Interviewer: The target is barrier-to-autointegration factor from Endopterygota: MSSTSKKHRNFIAEPIRGKRVTELPGIGETLGERLSGRGYNTADKVLGQYLVMDRDRRSFERFLRKNCNANSKQVSDCYNGLDTWSKEFL

The starting nanobody is: EVQLVESGGGLVQPGGSLTLSCAASGFTISDFLTAWYRQAPGKKRELVAYINSDGFTGYMKSVKGRFTISRDNAKNSVYLQMNSLRAEDTAVYYCAAIDLDYNPVYWGQGTLVTVSS

In silico complex, binder last:
């Protein structure tokens, strides 16, 4: 299992196009399968949700808990990855 | 030369409808995450709706159920159908194409929508 720090560093260093949802920090196979079952099978779809929620951390947390039952660490890792990526690439 | 051109803005009464269009030239719009943003006077620009390369769509909460984003690949265009318009929808609406590979966001010049009785 890759460390979240390594996954975070890899994620923020690369373009997001074509990445599977499991390439998001904090999102492993189990959460990825749940998100994919709800239609969020690529990382850019989750980025889209982060953006339409106006980058609001609490709204994004509710989205992840509702759609894949992420715990607080998984939510934090995913949010921080998207926030950092969007600041570098958007 | 890359260009996005919005059209369809105007003055409409509350409860009315408008269709905004965003025509792209110089690139294939379906390769991008394409979004409608809006900015009201004194407020920050906010993302209203998006459509990604495989047609997946998302909406901000206040417009969900009233607005529909769509894409016509043959016309290289993205649309925003706005129904049940409210005064708080008054804003300049911008089309944006987000290049998820190379980090420039292409922007149109904007089209004004005014919802007023």
């Amino acid at each position: 299992m890759s460390s979240t720090s390594k996954k975070h560093r890899n994620f923020i260093a690369e373009p997001i196009r074509g990445k599977r949802v499991t390439e998001l920090p904090g999102i492993g196979e189990t959460l990825g399968e749940r998100l994919s079952g709800r239609g969020y099978n690529t990382a850019d779809k989750v980025l889209g949700q982060y953006l339409v929620m106006d980058r609001d951390r609490r709204s994004f947390e509710r989205f992840l808990r509702k759609n894949c039952n992420a715990n607080s660490k998984q939510v934090s890792d995913c949010y921080n990855g998207l926030d950092t990526w969007s600041k570098e690439f958007l | 030369e890359v260009q996005l051109v919005e059209s369809g803005g105007g003055l409409v009464q509350p409860g009315g409808s408008l269709t905004l269009s965003c025509a792209a030239s110089g690139f294939t719009i379906s390769d991008f995450l394409t979004a409608w943003y809006r900015q009201a006077p004194g407020k920050k620009r906010e993302l209203v709706a998006y459509i990604n390369s495989d047609g997946f769509t998302g909406y901000m909460k206040s417009v969900k159920g009233r607005f529909t984003i769509s894409r016509d690949n043959a016309k290289n265009s993205v649309y925003l159908q706005m129904n049940s318009l409210r005064a708080e929808d008054t804003a300049v609406y911008y089309c944006a194409a987000i290049d998820l590979d190379y980090n420039p966001v292409y922007w149109g010049q904007g089209t004004l929508v005014t919802v007023s009785s």

How does it sit?

Designer: Numbering sequentially along each chain, its CDR2 covers target G39 to V52, its CDR3 meets target I16, R17 and the C-terminus, and its framework reaches target L51, V52 and D54. All structures and outcomes here come from computation, with no assay behind them.

Interviewer: The first round is D101->V, in CDR3, where the aspartate forms a salt bridge with target R17. Is that bad news for binding?

Designer: Yes, the prediction is bad news. No reliable pose emerges, perhaps because valine cannot pair with arginine's charge.

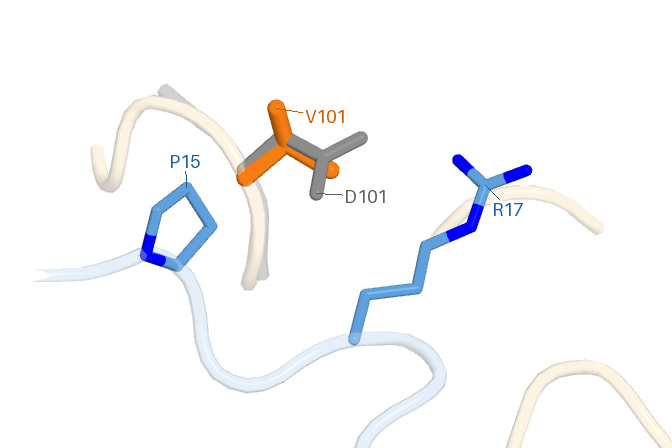
D101->V near target P15 and R17, with the old side chain gray, the new orange and target residues blue. Throughout, dashed lines are the polar contacts of just the one model drawn; some don't hold up in repeat predictions, and the text doesn't count them.

Interviewer: Binder N103 hydrogen-bonds to the backbone of target E88, F89 and L90. Does N103->D bind more tightly?

Designer: No, predicted binding is weaker, and the placement uncertain. Aspartate lacks the amide's hydrogen-bond donor, which those backbone carbonyls may need.

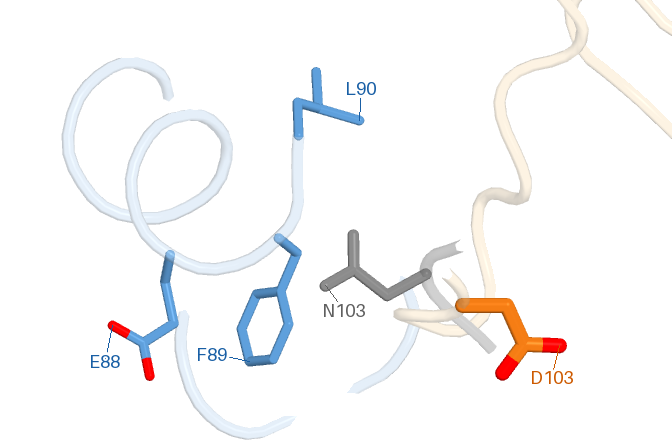
N103->D beside target E88, F89 and L90.

Interviewer: Binder F56 rests against target G39, Y40 and K45. Could F56->Y, with D101->L at the salt bridge, cost some grip?

Designer: Yes, the modelled grip loosens. Without a dependable pose, I cannot divide the blame between the mutations.

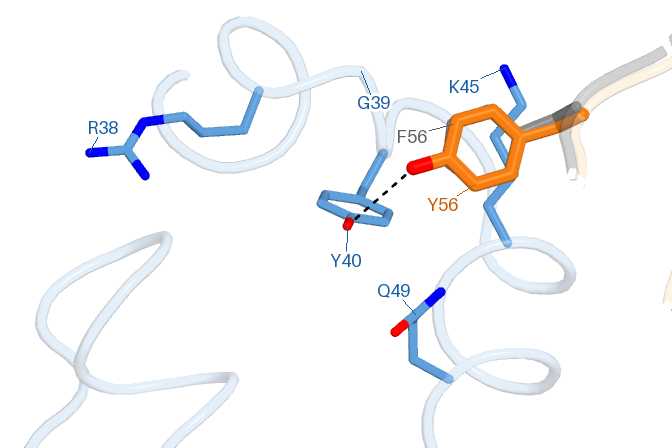
F56->Y near target G39, Y40 and K45.

Interviewer: I only have budget for improvements. Does F56->L, replacing that ring alone, qualify?

Designer: It doesn't; predicted binding goes down. The pose is unresolved, but leucine may cover that patch less well than a flat ring.

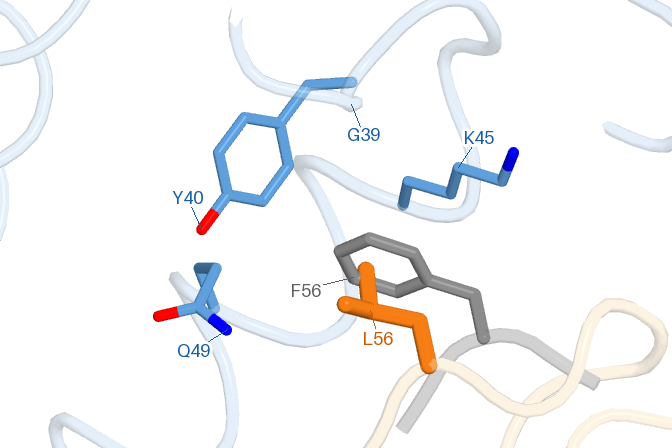
F56->L near target G39, Y40 and K45.

Interviewer: V105, in CDR3, has no lasting target contact. V105->T would impair recognition. True?

Designer: Not true; recognition is predicted to improve, making this the current lead. Threonine makes no steady contact either. Binder D99 and L100 gain backbone hydrogen bonds to target R17, while D101 and N103 lose some packing, so the benefit may be indirect.

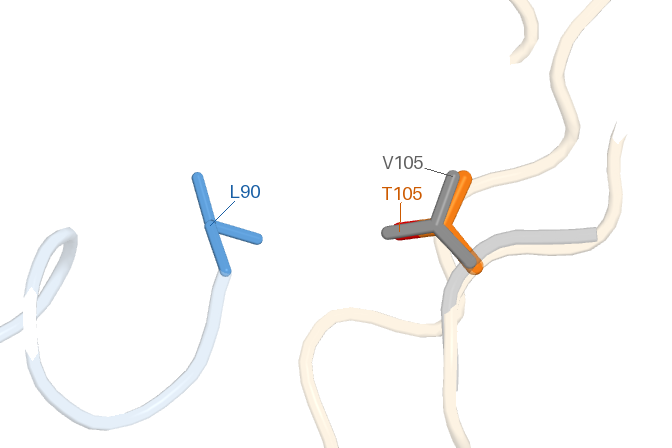
V105->T near target L90.

Interviewer: Binder D31 has a backbone hydrogen bond with target R17, and G58 grazes target Q49 and V52. With D31->E and G58->Q, would the binder hold more firmly?

Designer: No, less firmly in the prediction. E31 keeps its bond. Q58 hydrogen-bonds to target Y40 and Q49, but binder Y50 loses its bond to Q49, and F56 leaves target G39. Glutamine may be disturbing its neighbours.

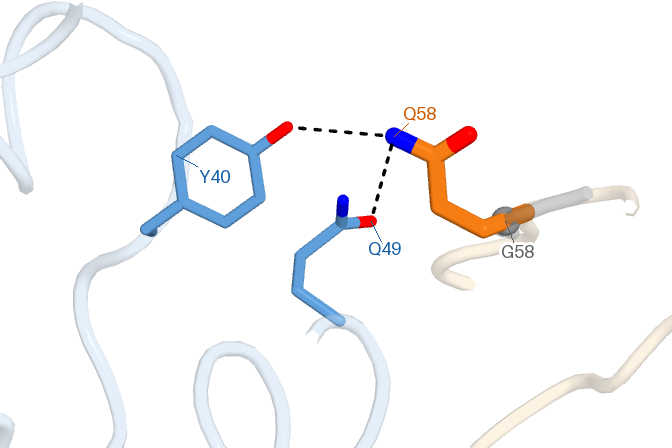
G58->Q beside target Y40 and Q49.

Interviewer: Y50, in CDR2, lies against target G48 and V52 and hydrogen-bonds to Q49 and the K45 backbone. Is Y50->S bad news?

Designer: Yes, very bad news for predicted binding. Serine only brushes target G48 and V52, and seems too short to cover that helix or make either bond.

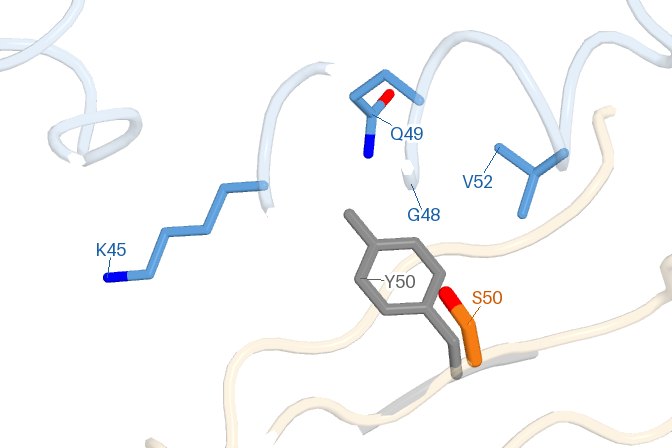
Y50->S facing target K45, G48, Q49 and V52.

Interviewer: Binder D54, in CDR2, forms a salt bridge with target K45. Does D54->Y bind more tightly than the current lead?

Designer: No, computed binding is far weaker, with no trustworthy pose. A bulky neutral ring probably makes a poor partner for the lysine.

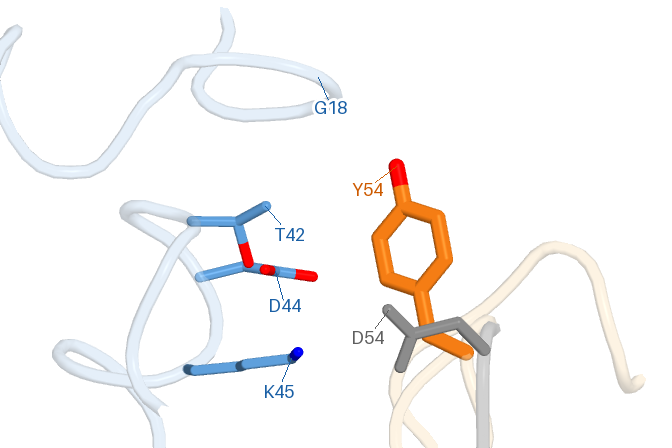
D54->Y near target T42, D44 and K45.

Interviewer: Binder Y59 just skims target V52. Could Y59->I, with D54->P at that same bridge, cost grip?

Designer: Yes, the predicted grip loosens greatly, and the placement is again unclear. Proline removes the charge and may distort the loop, though Y59->I could contribute.

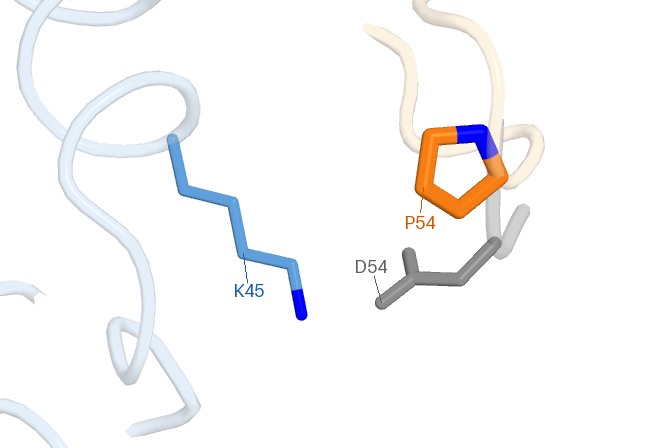
D54->P beside target K45.

Interviewer: Binder N52 hydrogen-bonds to target D44, and binder D99 has a salt bridge and backbone bond with target R17. Does N52->D with D99->E earn my budget?

Designer: It doesn't; expected binding falls. D52 gains a salt bridge to target K45 but sits close to negative D44, and E99 keeps only the backbone bond. Either repulsion or the lost bridge could be responsible.

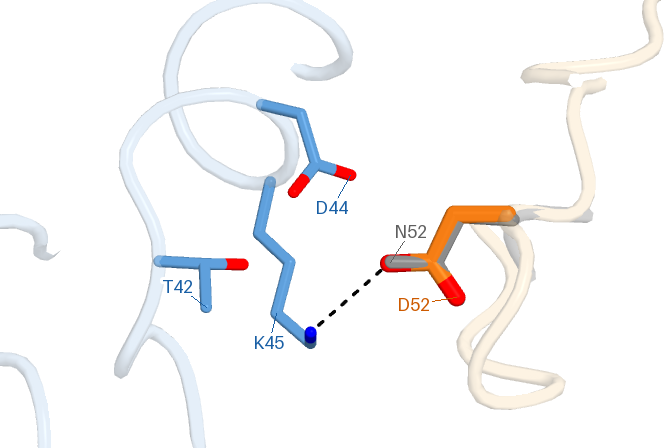
N52->D near target T42, D44 and K45.

Interviewer: L33, in CDR1, hardly reaches target D44, and binder D101 now leans on target P15. L33->F with D101->E would impair recognition. True?

Designer: Not true; predicted recognition improves greatly, and both join the current lead. F33 presses against target D44 and G48, and E101 against target P15 and R17. Binder D54 adds packing on target K45, though D99 loses its salt bridge. Both larger side chains may fill gaps, so neither gets sole credit.

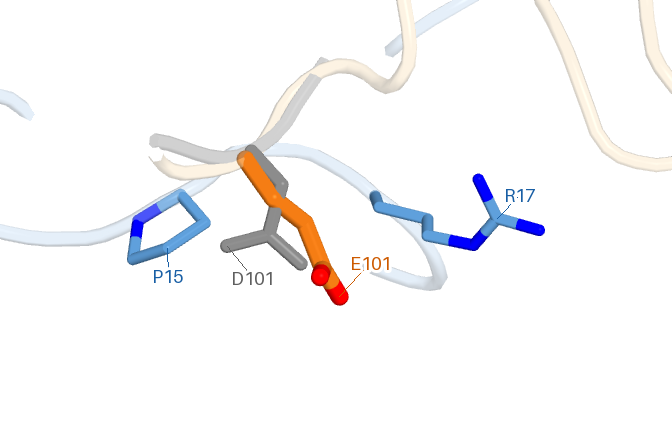
D101->E beside target P15 and R17.

Interviewer: Binder N52 now both bonds to and packs against target D44. Would N52->L hold more firmly?

Designer: No, about as firmly in the model, so N52 stays. Leucine lies against target D44 and K45, perhaps offsetting the lost hydrogen bond, while binder F33 trades target D44 for L51.

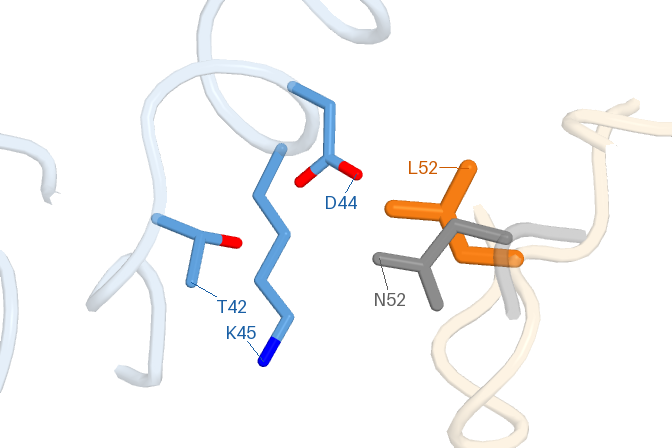
N52->L near target T42, D44 and K45.

Interviewer: Is D31->E alone, at the backbone bond with target R17, bad news?

Designer: Neither good nor bad, as predicted, and D31 stays. The bond survives, presumably indifferent to side-chain length. That points toward G58->Q in the earlier pair, although the background differs.

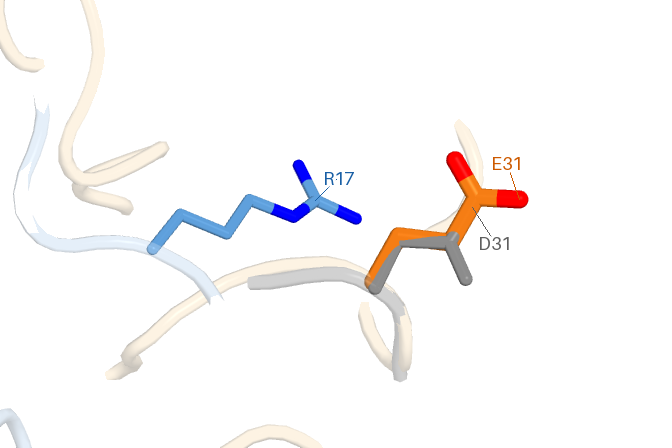
D31->E beside target R17.

Interviewer: T28, in CDR1, has no consistent target contact. Does T28->A bind more tightly?

Designer: No, predicted binding is essentially unchanged, so it isn't kept. Alanine finds no partner either, which likely explains it.

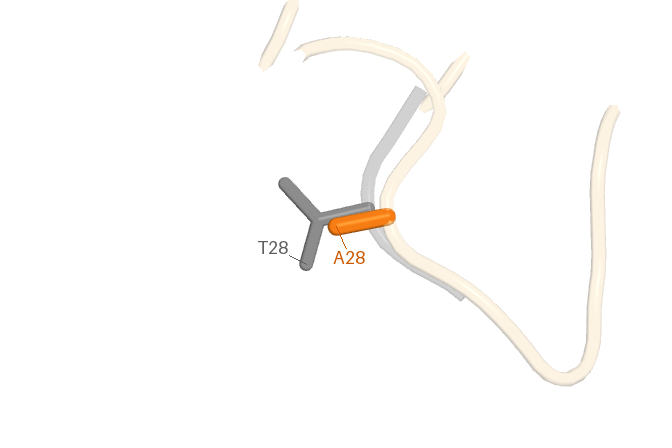
T28->A, with no target residue near enough to draw.

Interviewer: Binder F33 sits against target D44 and G48. Could F33->I cost grip?

Designer: Yes, the modelled grip loosens sharply. Isoleucine scarcely reaches target D44, and binder N52 and D54 lose packing too. The ring appears to fill space beside the target's glycine and support CDR2.

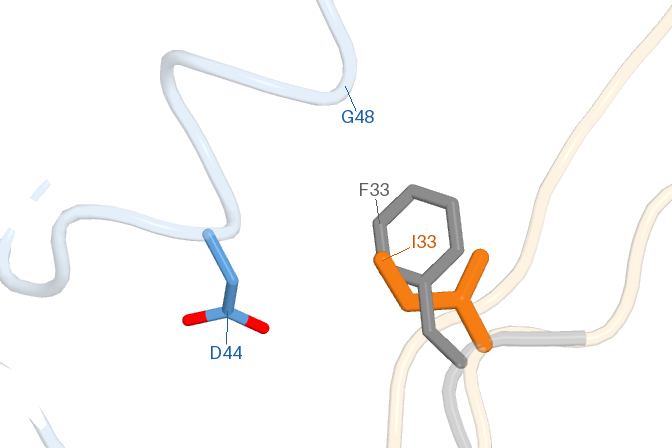
F33->I facing target D44 and G48.

Interviewer: Y102, in CDR3, nestles against target P15 and F89. Does Y102->R qualify for my budget?

Designer: It doesn't; computed binding is flat. Arginine retains contact with target F89 and hydrogen-bonds to the target's A13 backbone, possibly compensating for leaving P15.

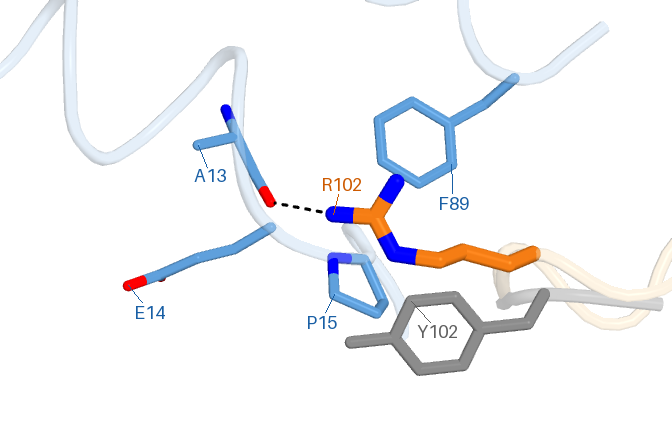
Y102->R near target A13, P15 and F89.

Interviewer: Binder F56 still touches target G39, Y40 and K45. F56->Y alone would impair recognition. True?

Designer: True, and severely in the prediction. Tyrosine keeps target Y40 and K45 but loses G39, and binder D54 loses its packing against K45. The hydroxyl may fit poorly, though these small shifts hardly explain so large a drop.

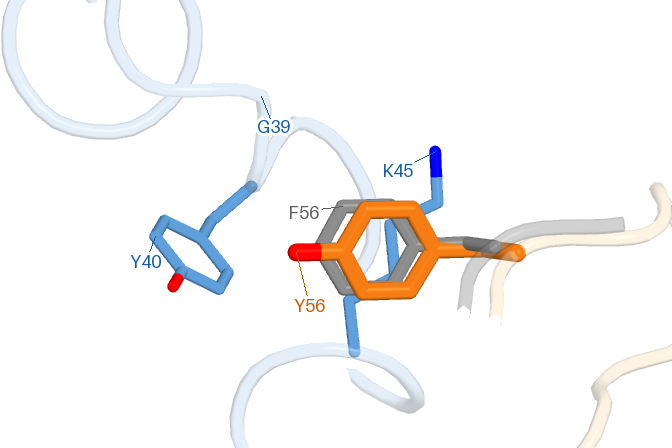
F56->Y beside target G39, Y40 and K45.

Interviewer: Binder T105 has no stable target contact. With T105->P, would the binder hold more firmly?

Designer: Yes, it is predicted to, and this becomes the current lead. Proline settles against target L90, adding a hydrophobic contact and possibly stiffening CDR3.

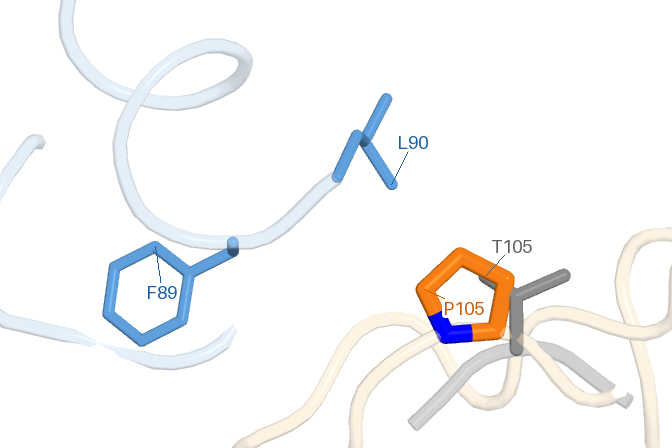
T105->P near target F89 and L90.

Interviewer: Which design is best overall?

Designer: The one carrying L33->F, D101->E and V105->P, predicted to bind far better than the start: EVQLVESGGGLVQPGGSLTLSCAASGFTISDFFTAWYRQAPGKKRELVAYINSDGFTGYMKSVKGRFTISRDNAKNSVYLQMNSLRAEDTAVYYCAAIDLEYNPPYWGQGTLVTVSS

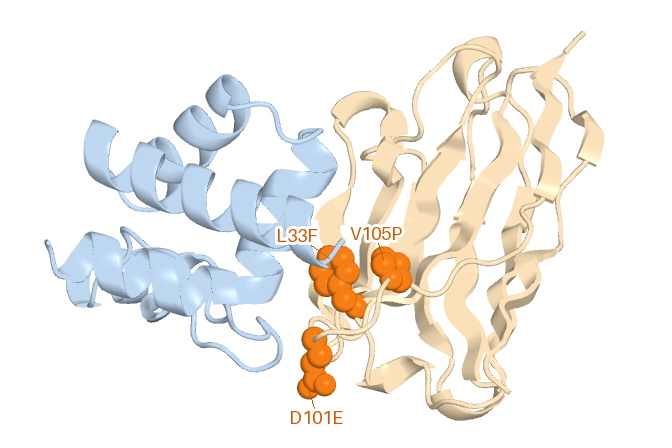
The final complex, with the target pale blue, the binder pale orange and side chains changed from the start as orange spheres.

Interviewer: What does this target want from a binder?

Designer: The predictions favor aromatic rings over the target surface from G39 to V52: phenylalanine at binder positions 33 and 56, and tyrosine at 50, with aspartate at 54 pairing with target K45. In CDR3 they favor backbone bonds to target I16 and R17, an acidic residue at 101 facing that arginine, and proline at 105 against target L90. Binder positions 28, 31, 52 and 102 each tolerate the single substitution tried.

They disfavor removing those rings, adding a hydroxyl at 56, losing the charge at 54 or 101, and aspartate at 103. Glutamine at 58 and an acid at 52, beside target D44, also look unfavorable, though that evidence comes from paired mutations.